# Binding the tail of ketohydroxyglutarate aldolase with an antibody Fv

An isoleucine ends the target chain, and in the starting model it lies between the antibody's VH and VL domains. The target is ketohydroxyglutarate aldolase, possibly just one domain of it.

Target sequence: MKTKWLISVKDDAMDLVVKALKEIGVKDVEALDAIGVVVIVPGNHKIADIKKIDGVLSVEEERDISI

Starting Fv: VH: QVQLVQSGAEVKKPGSSVKVSCKASGGDGVIVEYSWVRQAPGQGLEYLGYILLVLDEIRYNQKFKGRVTITADKSTSTAYMELSSLRSEDTAVYYCARAEKGRDDDKEEAYWGQGTMVTVSS VL: DVVMTQSPLSLPVTLGQPASISCRSSQSLLRSNGNTMLYWFQQRPGQSPRRLIYKASNRDSGVPDRFSGSGSGTDFTLKISRVEAEDVGVYYCMQAFETPHTFGQGTKLEIK

A model of the two together, with the target as the first chain:
């Protein structure tokens, strides 16, 4: 059911991005430090809300990667 | 630049199982998906399912539910597909394909293996 | 499952002339984030498929610029501006909007 988003973050920006995500009300935030990716369930947020966070490089839905 | 090398051709009896491997060399993608697609002789392409490594998410074509198992070993960069309860209509070339994306929003890359012929005959 | 319908199924083309392949989906392939989950593949005789176009209009690395993809919603087109001998093969569209991903039946391109 809930679609996850994969957020790529800038080097050294993981803590900043995670904090910013929580501040705008994203409740499900999982940081994958080793690969610089944050996994979220966006709820009612739009991609634009996430992309404007300082330190975010890209935002993909889990279903947007395919061969 | 990524190369996908699949295991060799197999001849199987009906009712048995086959497991095809797909080893990737190279690749620096952060978000990686392996997909399996088959092609019966003279026919089109048929999607079997995928594994999305970052989430350990696996999804199958419902047509093959219960018969297809897709796994990956991240330490060896190898994906696997196992098809059980083989029938003659499962005779096909089985392809693995890898889609990957780096941390940037710019480019997605996709690579295909050479294919593995699986022949099911009595 | 989403049904993908290609036309024509056989496409003889004179060398140097343009070619156009149509693909229609049984439902919209547009995600709310703006991505259109439509892909084009080329399979040359005896070879594995090769992706040409991802997300409707994006050309893969190393694909000649004579190939272009267009369309939205449910109607999609792959165009080859000037067909070359190396373009012989079968072309497939595929939707990746939902699982299982599904392919069109293929369009066999031949030089006449």
């Amino acid at each position: 059911m809930k679609t996850k988003w994969l957020i790529s973050v800038k080097d050294d920006a993981m803590d900043l991005v995670v904090k910013a995500l929580k501040e705008i009300g994203v409740k499900d935030v999982e940081a994958l430090d080793a690969i610089g990716v944050v996994v979220i369930v966006p709820g009612n947020h739009k991609i634009a809300d996430i992309k404007k966070i300082d330190g975010v490089l890209s935002v993909e839905e889990e279903r947007d990667i395919s061969i | 630049q990524v190369q996908l090398v699949q295991s060799g051709a197999e001849v199987k009896k009906p009712g048995s199982s086959v497991k095809v491997s797909c080893k990737a060399s190279g690749g620096d993608g952060v978000i990686v998906e392996y997909s399996w697609v088959r092609q019966a002789p003279g026919q089109g392409l048929e999607y079997l399912g995928y594994i999305l490594l970052v989430l350990d998410e696996i999804r199958y074509n419902q047509k093959f539910k219960g018969r297809v198992t897709i796994t990956a070993d991240k330490s060896t960069s190898t994906a696997y597909m196992e098809l059980s309860s083989l029938r003659s209509e499962d005779t096909a070339v089985y392809y693995c394909a890898r889609a990957e994306k780096g941390r940037d929003d710019d480019k997605e890359e996709a690579y295909w293996g050479q294919g593995t012929m699986v022949t099911v005959s009595s | 499952d989403v049904v993908m319908t290609q036309s024509p199924l056989s496409l003889p083309v004179t060398l140097g002339q343009p070619a156009s392949i149509s693909c229609r989906s049984s439902q919209s392939l547009l995600r709310s984030n703006g991505n259109t989950m439509l892909y084009w593949f080329q399979q040359r005789p005896g070879q594995s498929p090769r992706r040409l176009i991802y997300k409707a209009s994006n050309r893969d690395s190393g694909v000649p610029d004579r190939f272009s993809g267009s369309g939205s919603g449910t109607d999609f087109t792959l165009k080859i501006s000037r067909v070359e001998a190396e373009d012989v093969g079968v072309y497939y569209c595929m939707q990746a909007f939902e699982t299982p991903h599904t392919f069109g039946q293929g369009t066999k391109l031949e030089i006449k």

Every structure and every effect on binding here is a computed estimate, plausible but never measured. Numbering is sequential along each chain and follows no antibody scheme. Binder residues are labelled VH or VL, and unlabelled residues are the target's. Each design is compared with its parent, the best design so far.

## The VL loops and the charged stretch before the tail

Should the binder carry VL Arg31 to Gln, its predicted affinity falls. This CDR-L1 arginine forms a salt bridge with Asp64 and, despite their like charges, lies against Arg63 and hydrogen-bonds to its backbone. The shorter, neutral glutamine only grazes them, suggesting that the arginine's bonds outweigh the repulsion. The parent stays.

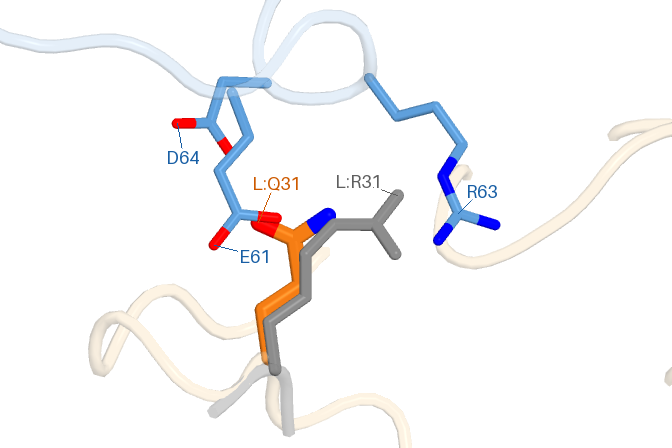
VL Arg31 to Gln, with the old side chain gray, the new one orange, and target Glu61, Arg63 and Asp64 blue. In every panel, a dashed line is a polar contact in that particular model; the text goes by what most predictions agree on, which may be fewer bonds.

Where VL Asp60 to Ser is made, modelled affinity climbs. Neither residue at this CDR-L2 position keeps in contact with the target, and elsewhere contacts are only lost, so they do not explain the gain. Shedding negative charge may help against an acidic site. The serine is carried forward.

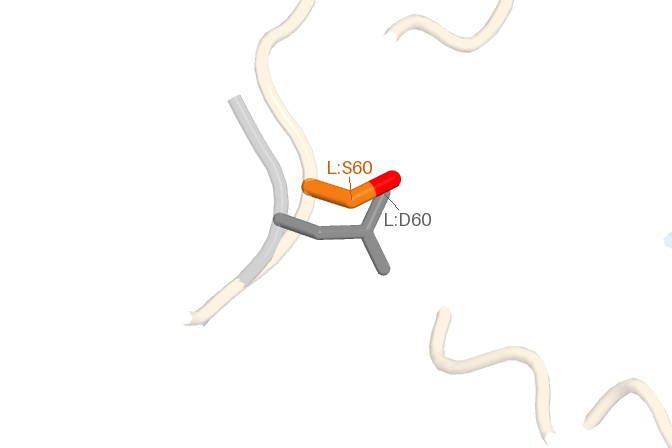
VL Asp60 to Ser, with no target residue near enough to draw.

The thing to know about VL Met37 to Gln with VL Lys55 to His is that the pair weakens the predicted interaction. VL Gln37 trades packing against Asp64 for a hydrogen bond, while VL His55 keeps the lysine's contacts with that residue. Losing a full positive charge beside acidic groups may be costly, but neither substitution is isolated. Both are dropped.

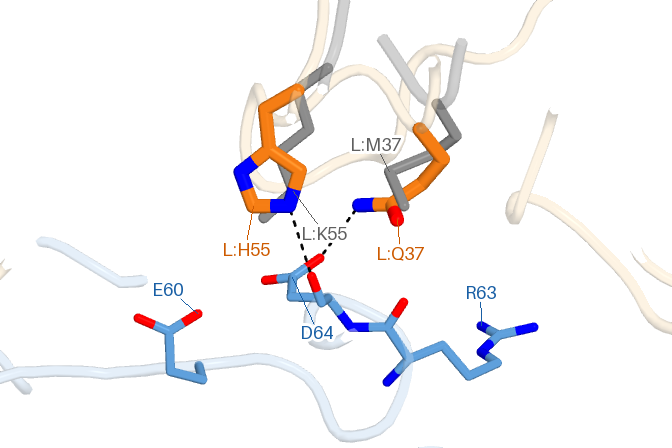
VL Met37 to Gln and VL Lys55 to His, with target Glu60, Arg63 and Asp64.

## CDR-H1 and the target's hydrophobic side chains

For VH Ser35 to Leu, the affinity forecast points down. Both side chains touch Ile67, the terminal isoleucine. Leucine looks like the natural partner, but this pocket already holds VH Trp112, VL Tyr39 and VL Phe41, and probably has little room to spare. Serine stays.

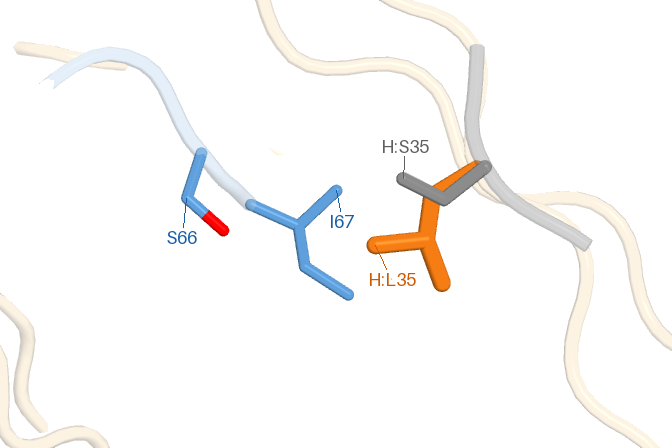
VH Ser35 to Leu, with target Ser66 and Ile67.

Should the binder carry VH Val30 to Ile, VH Ile31 to Leu and VL Asn33 to Tyr, its affinity is expected to fall. VH Ile30 settles against Ile35, which the valine only brushes. VH Leu31 keeps Leu6 and Ile65 and adds Glu60. VL Tyr33 retains the hydrogen bonds to Glu61 and Asp64 and adds packing with Ile47 and Asp64. These fuller contacts do not explain the loss, and the parent is retained.

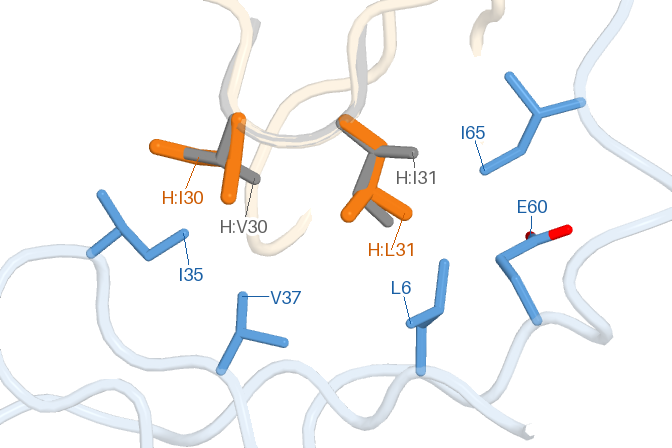
VH Val30 to Ile and VH Ile31 to Leu, with target Leu6, Ile35, Val37, Glu60 and Ile65.

## The tip and base of CDR-H3

Where VH Arg103 to Lys and VH Glu108 to Asp are made, computed affinity climbs. The lysine keeps the arginine's salt bridge to Asp11 and hydrogen bonds to Val9 and Ser58, and also rests against Ser8 and Leu57. The shorter aspartate withdraws from the like-charged Glu60, and VH Asp105 gains a salt bridge to Lys51. Better fit and less repulsion may each contribute. Both substitutions join the parent.

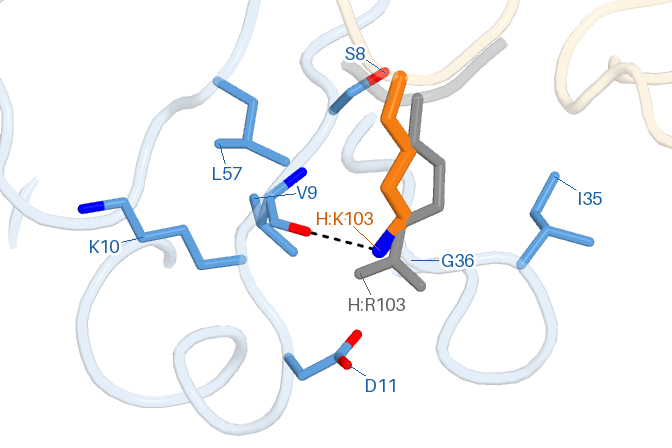
VH Arg103 to Lys, with target residues including Ser8, Val9, Asp11 and Leu57.

The thing to know about VH Ala97 to Arg with VH Ala99 to Val is that together they greatly weaken the modelled interaction. Both positions still touch Ile67, but VH Ser35 loses it, and VH Lys103 loses contacts with Ser8 and Ser58. Extra bulk, and a charge in a largely nonpolar pocket, plausibly unseat the tail. The alanines stay.

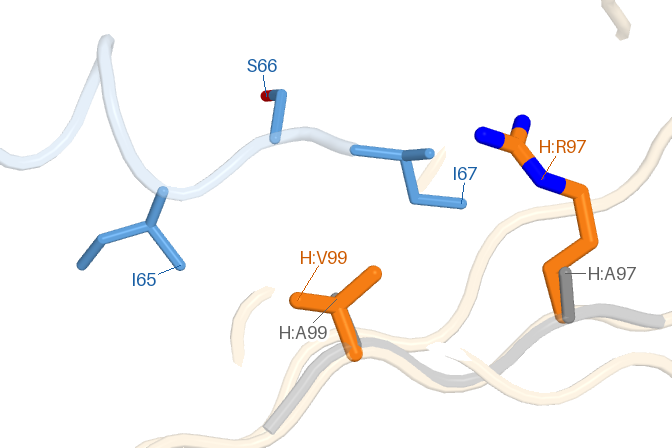
VH Ala97 to Arg and VH Ala99 to Val, with target Ile65, Ser66 and Ile67.

## The target's strands and the surroundings of Asp64

For VH Val54 to Pro with VL Ser32 to Asp, the affinity forecast is about level. The CDR-H2 proline keeps Leu6 and reaches Leu32 and Ile35, while the aspartate turns a glancing contact with Arg63 into a salt bridge. However, VH Ile31 loses Ile65 and VH Lys103 loses its bond to Val9, so gains and losses may cancel. Neither substitution is kept.

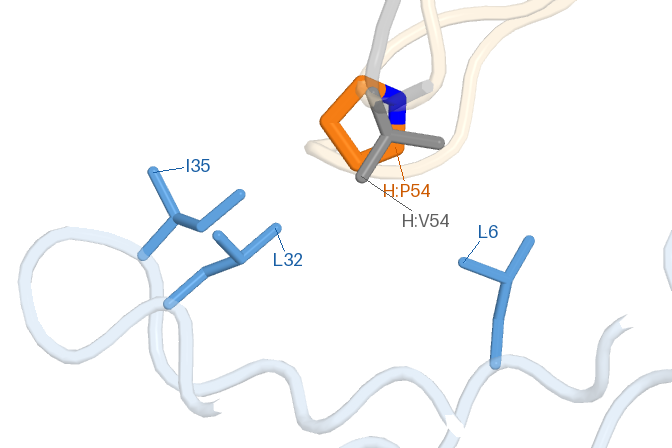
VH Val54 to Pro, with target Leu6, Leu32 and Ile35.

Should the binder carry VH Lys103 to Thr and VL Met37 to Glu, its predicted affinity falls steeply. Threonine retains only Leu57, giving up the Asp11 salt bridge and the lysine's hydrogen bonds. Glutamate replaces methionine's packing against Asp64 with a repelling charge. Both changes look unsuited to acidic partners, though their shares cannot be separated. The parent stands.

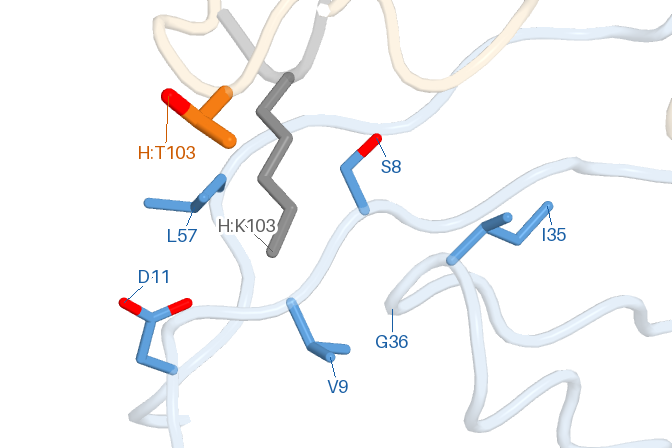
VH Lys103 to Thr, with target residues including Ser8, Val9, Asp11 and Leu57.

Where VL Asn35 to Tyr and VL Met37 to Phe are made, expected affinity drops. Phenylalanine lies against Asp64 as methionine does, but tyrosine loses the asparagine's hydrogen bond to it. The salt bridge from VL Lys55 to Glu60 also goes. Aromatic rings may be too bulky for this polar network, and neither is adopted.

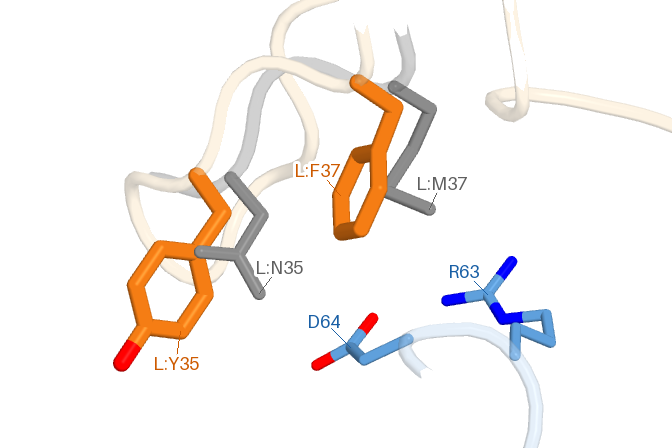
VL Asn35 to Tyr and VL Met37 to Phe, with target Arg63 and Asp64.

The thing to know about VH Ala99 to Val with VL Arg31 to Gln is that the pair sharply weakens the computed interaction. Glutamine again forfeits the bonds to Arg63 and Asp64. Valine keeps Ile67 and adds Ser66, but VH Ala110 loses Ile67. The glutamine alone costs less on an earlier parent, which hints that the valine adds harm, perhaps by crowding. Both are discarded.

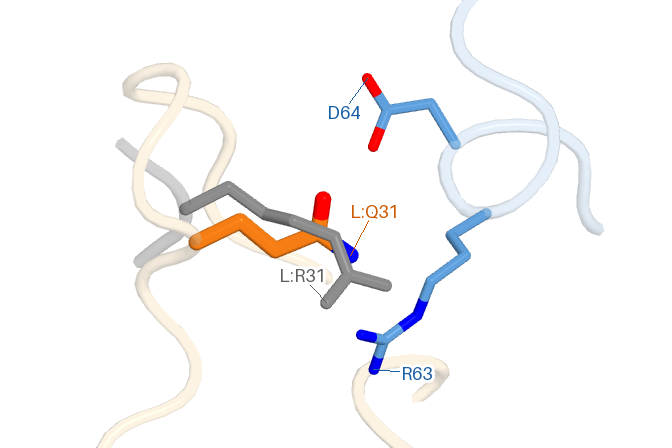
VL Arg31 to Gln, with target Arg63 and Asp64.

## The tail's backbone and the flanking loops

For VH Asp28 to Ser with VH Glu33 to Gln, the affinity forecast points up. VH position 28 has no lasting target contact either way. VH Gln33 still lies against Ile65 and now hydrogen-bonds to its backbone, as an amide can donate where a carboxylate cannot. That bond, the reduced negative charge, or both may account for the gain. This design becomes the parent.

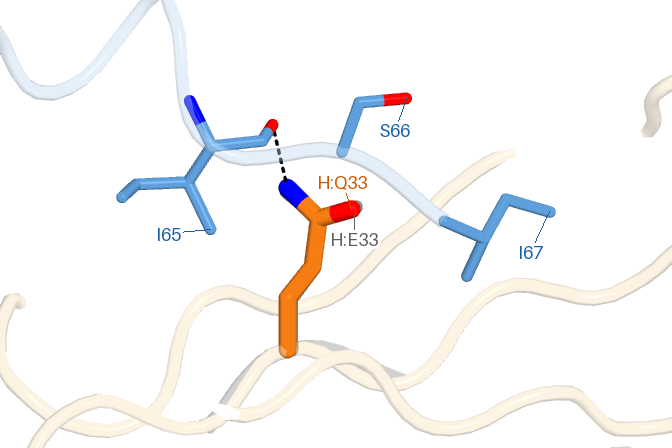
VH Glu33 to Gln, with target Ile65, Ser66 and Ile67.

Should the binder carry VL Met37 to Leu, its predicted affinity holds about steady. Leucine takes over the contact with Asp64, although VL Arg31 loses its hydrogen bond to the Arg63 backbone. A nonpolar side chain of similar size seems to serve equally well. The parent is unchanged.

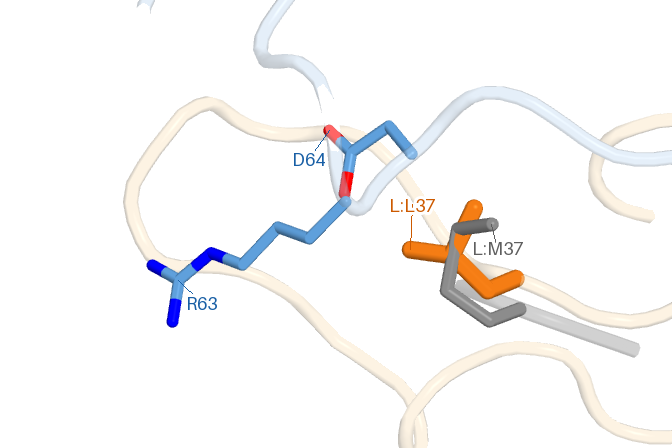
VL Met37 to Leu, with target Arg63 and Asp64.

Where VL Asn33 to Gly is made, modelled affinity is roughly preserved. The hydrogen bonds to Glu61 and Asp64 vanish, and glycine merely skims Ile47 and Glu61. Those bonds may be worth little more than the bonds to water that replace them. The parent keeps its asparagine.

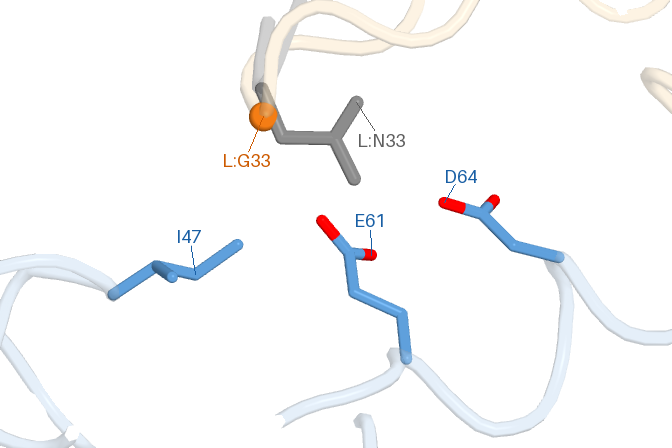
VL Asn33 to Gly, with target Ile47, Glu61 and Asp64.

The thing to know about VH Val30 to Thr, VH Asp106 to Gly and VL Met37 to Leu is that together they strengthen the predicted interaction. VH position 30 shifts from Ile35 to Val37. The glycine lightly touches Ser8, Leu57 and Ser58, whereas the aspartate has no regular partner. The leucine again lies against Asp64 and is neutral alone, which points tentatively to the VH substitutions. The contacts give no clear reason, since VH Lys101 gains Ser58 but VH Lys103 loses Val9 and Leu57, and CDR-H3 acids approach Asp11 and Glu60. All three substitutions are kept.

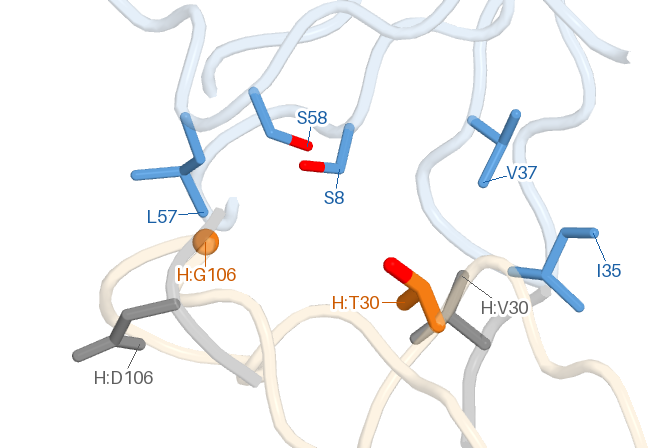
VH Val30 to Thr and VH Asp106 to Gly, with target Ser8, Ile35, Val37, Leu57 and Ser58.

## The whole interface

The best design is predicted to bind far better than the start. In VH it carries Asp28 to Ser, Val30 to Thr, Glu33 to Gln, Arg103 to Lys, Asp106 to Gly and Glu108 to Asp. In VL it carries Met37 to Leu and Asp60 to Ser.

Its sequence: VH: QVQLVQSGAEVKKPGSSVKVSCKASGGSGTIVQYSWVRQAPGQGLEYLGYILLVLDEIRYNQKFKGRVTITADKSTSTAYMELSSLRSEDTAVYYCARAEKGKDDGKDEAYWGQGTMVTVSS VL: DVVMTQSPLSLPVTLGQPASISCRSSQSLLRSNGNTLLYWFQQRPGQSPRRLIYKASNRSSGVPDRFSGSGSGTDFTLKISRVEAEDVGVYYCMQAFETPHTFGQGTKLEIK

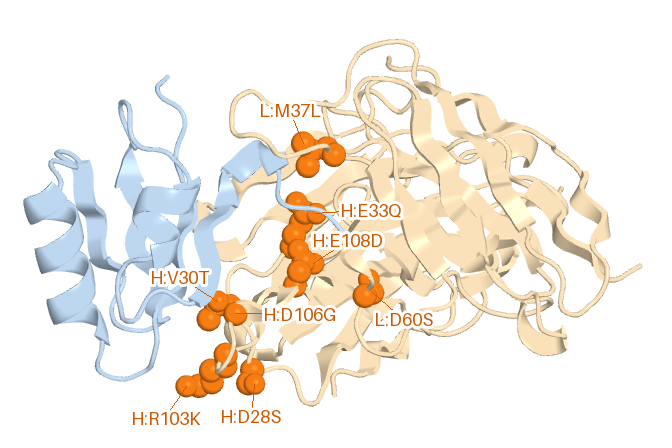
The final complex, with the target pale blue, the binder pale orange and side chains that differ from the start as orange spheres.

The predictions favor a pocket for Ile67 with aromatic walls at VH Trp112, VL Tyr39 and VL Phe41, and small residues at VH positions 35, 97 and 99. Nearby, nonpolar VH residues 31, 52, 54 and 55 cover Leu6 and Ile65, and an amide at VH position 33 meets the tail's backbone.

Around the target's acids, they favor long, positive side chains: VL Arg31 for Asp64, VH Lys103 for Asp11, and VH Lys101 and VL Lys55 for Glu60. Asp64 also appears to suit a small hydrogen-bond donor at VL position 35 and methionine or leucine at VL position 37. Every improved design removes or shortens an acidic side chain, though usually alongside other changes.

The predictions argue against enlarging the pocket's small residues, giving up the positive charges, or placing acids or aromatic rings against Asp64. Added contacts alone are a poor guide to predicted affinity.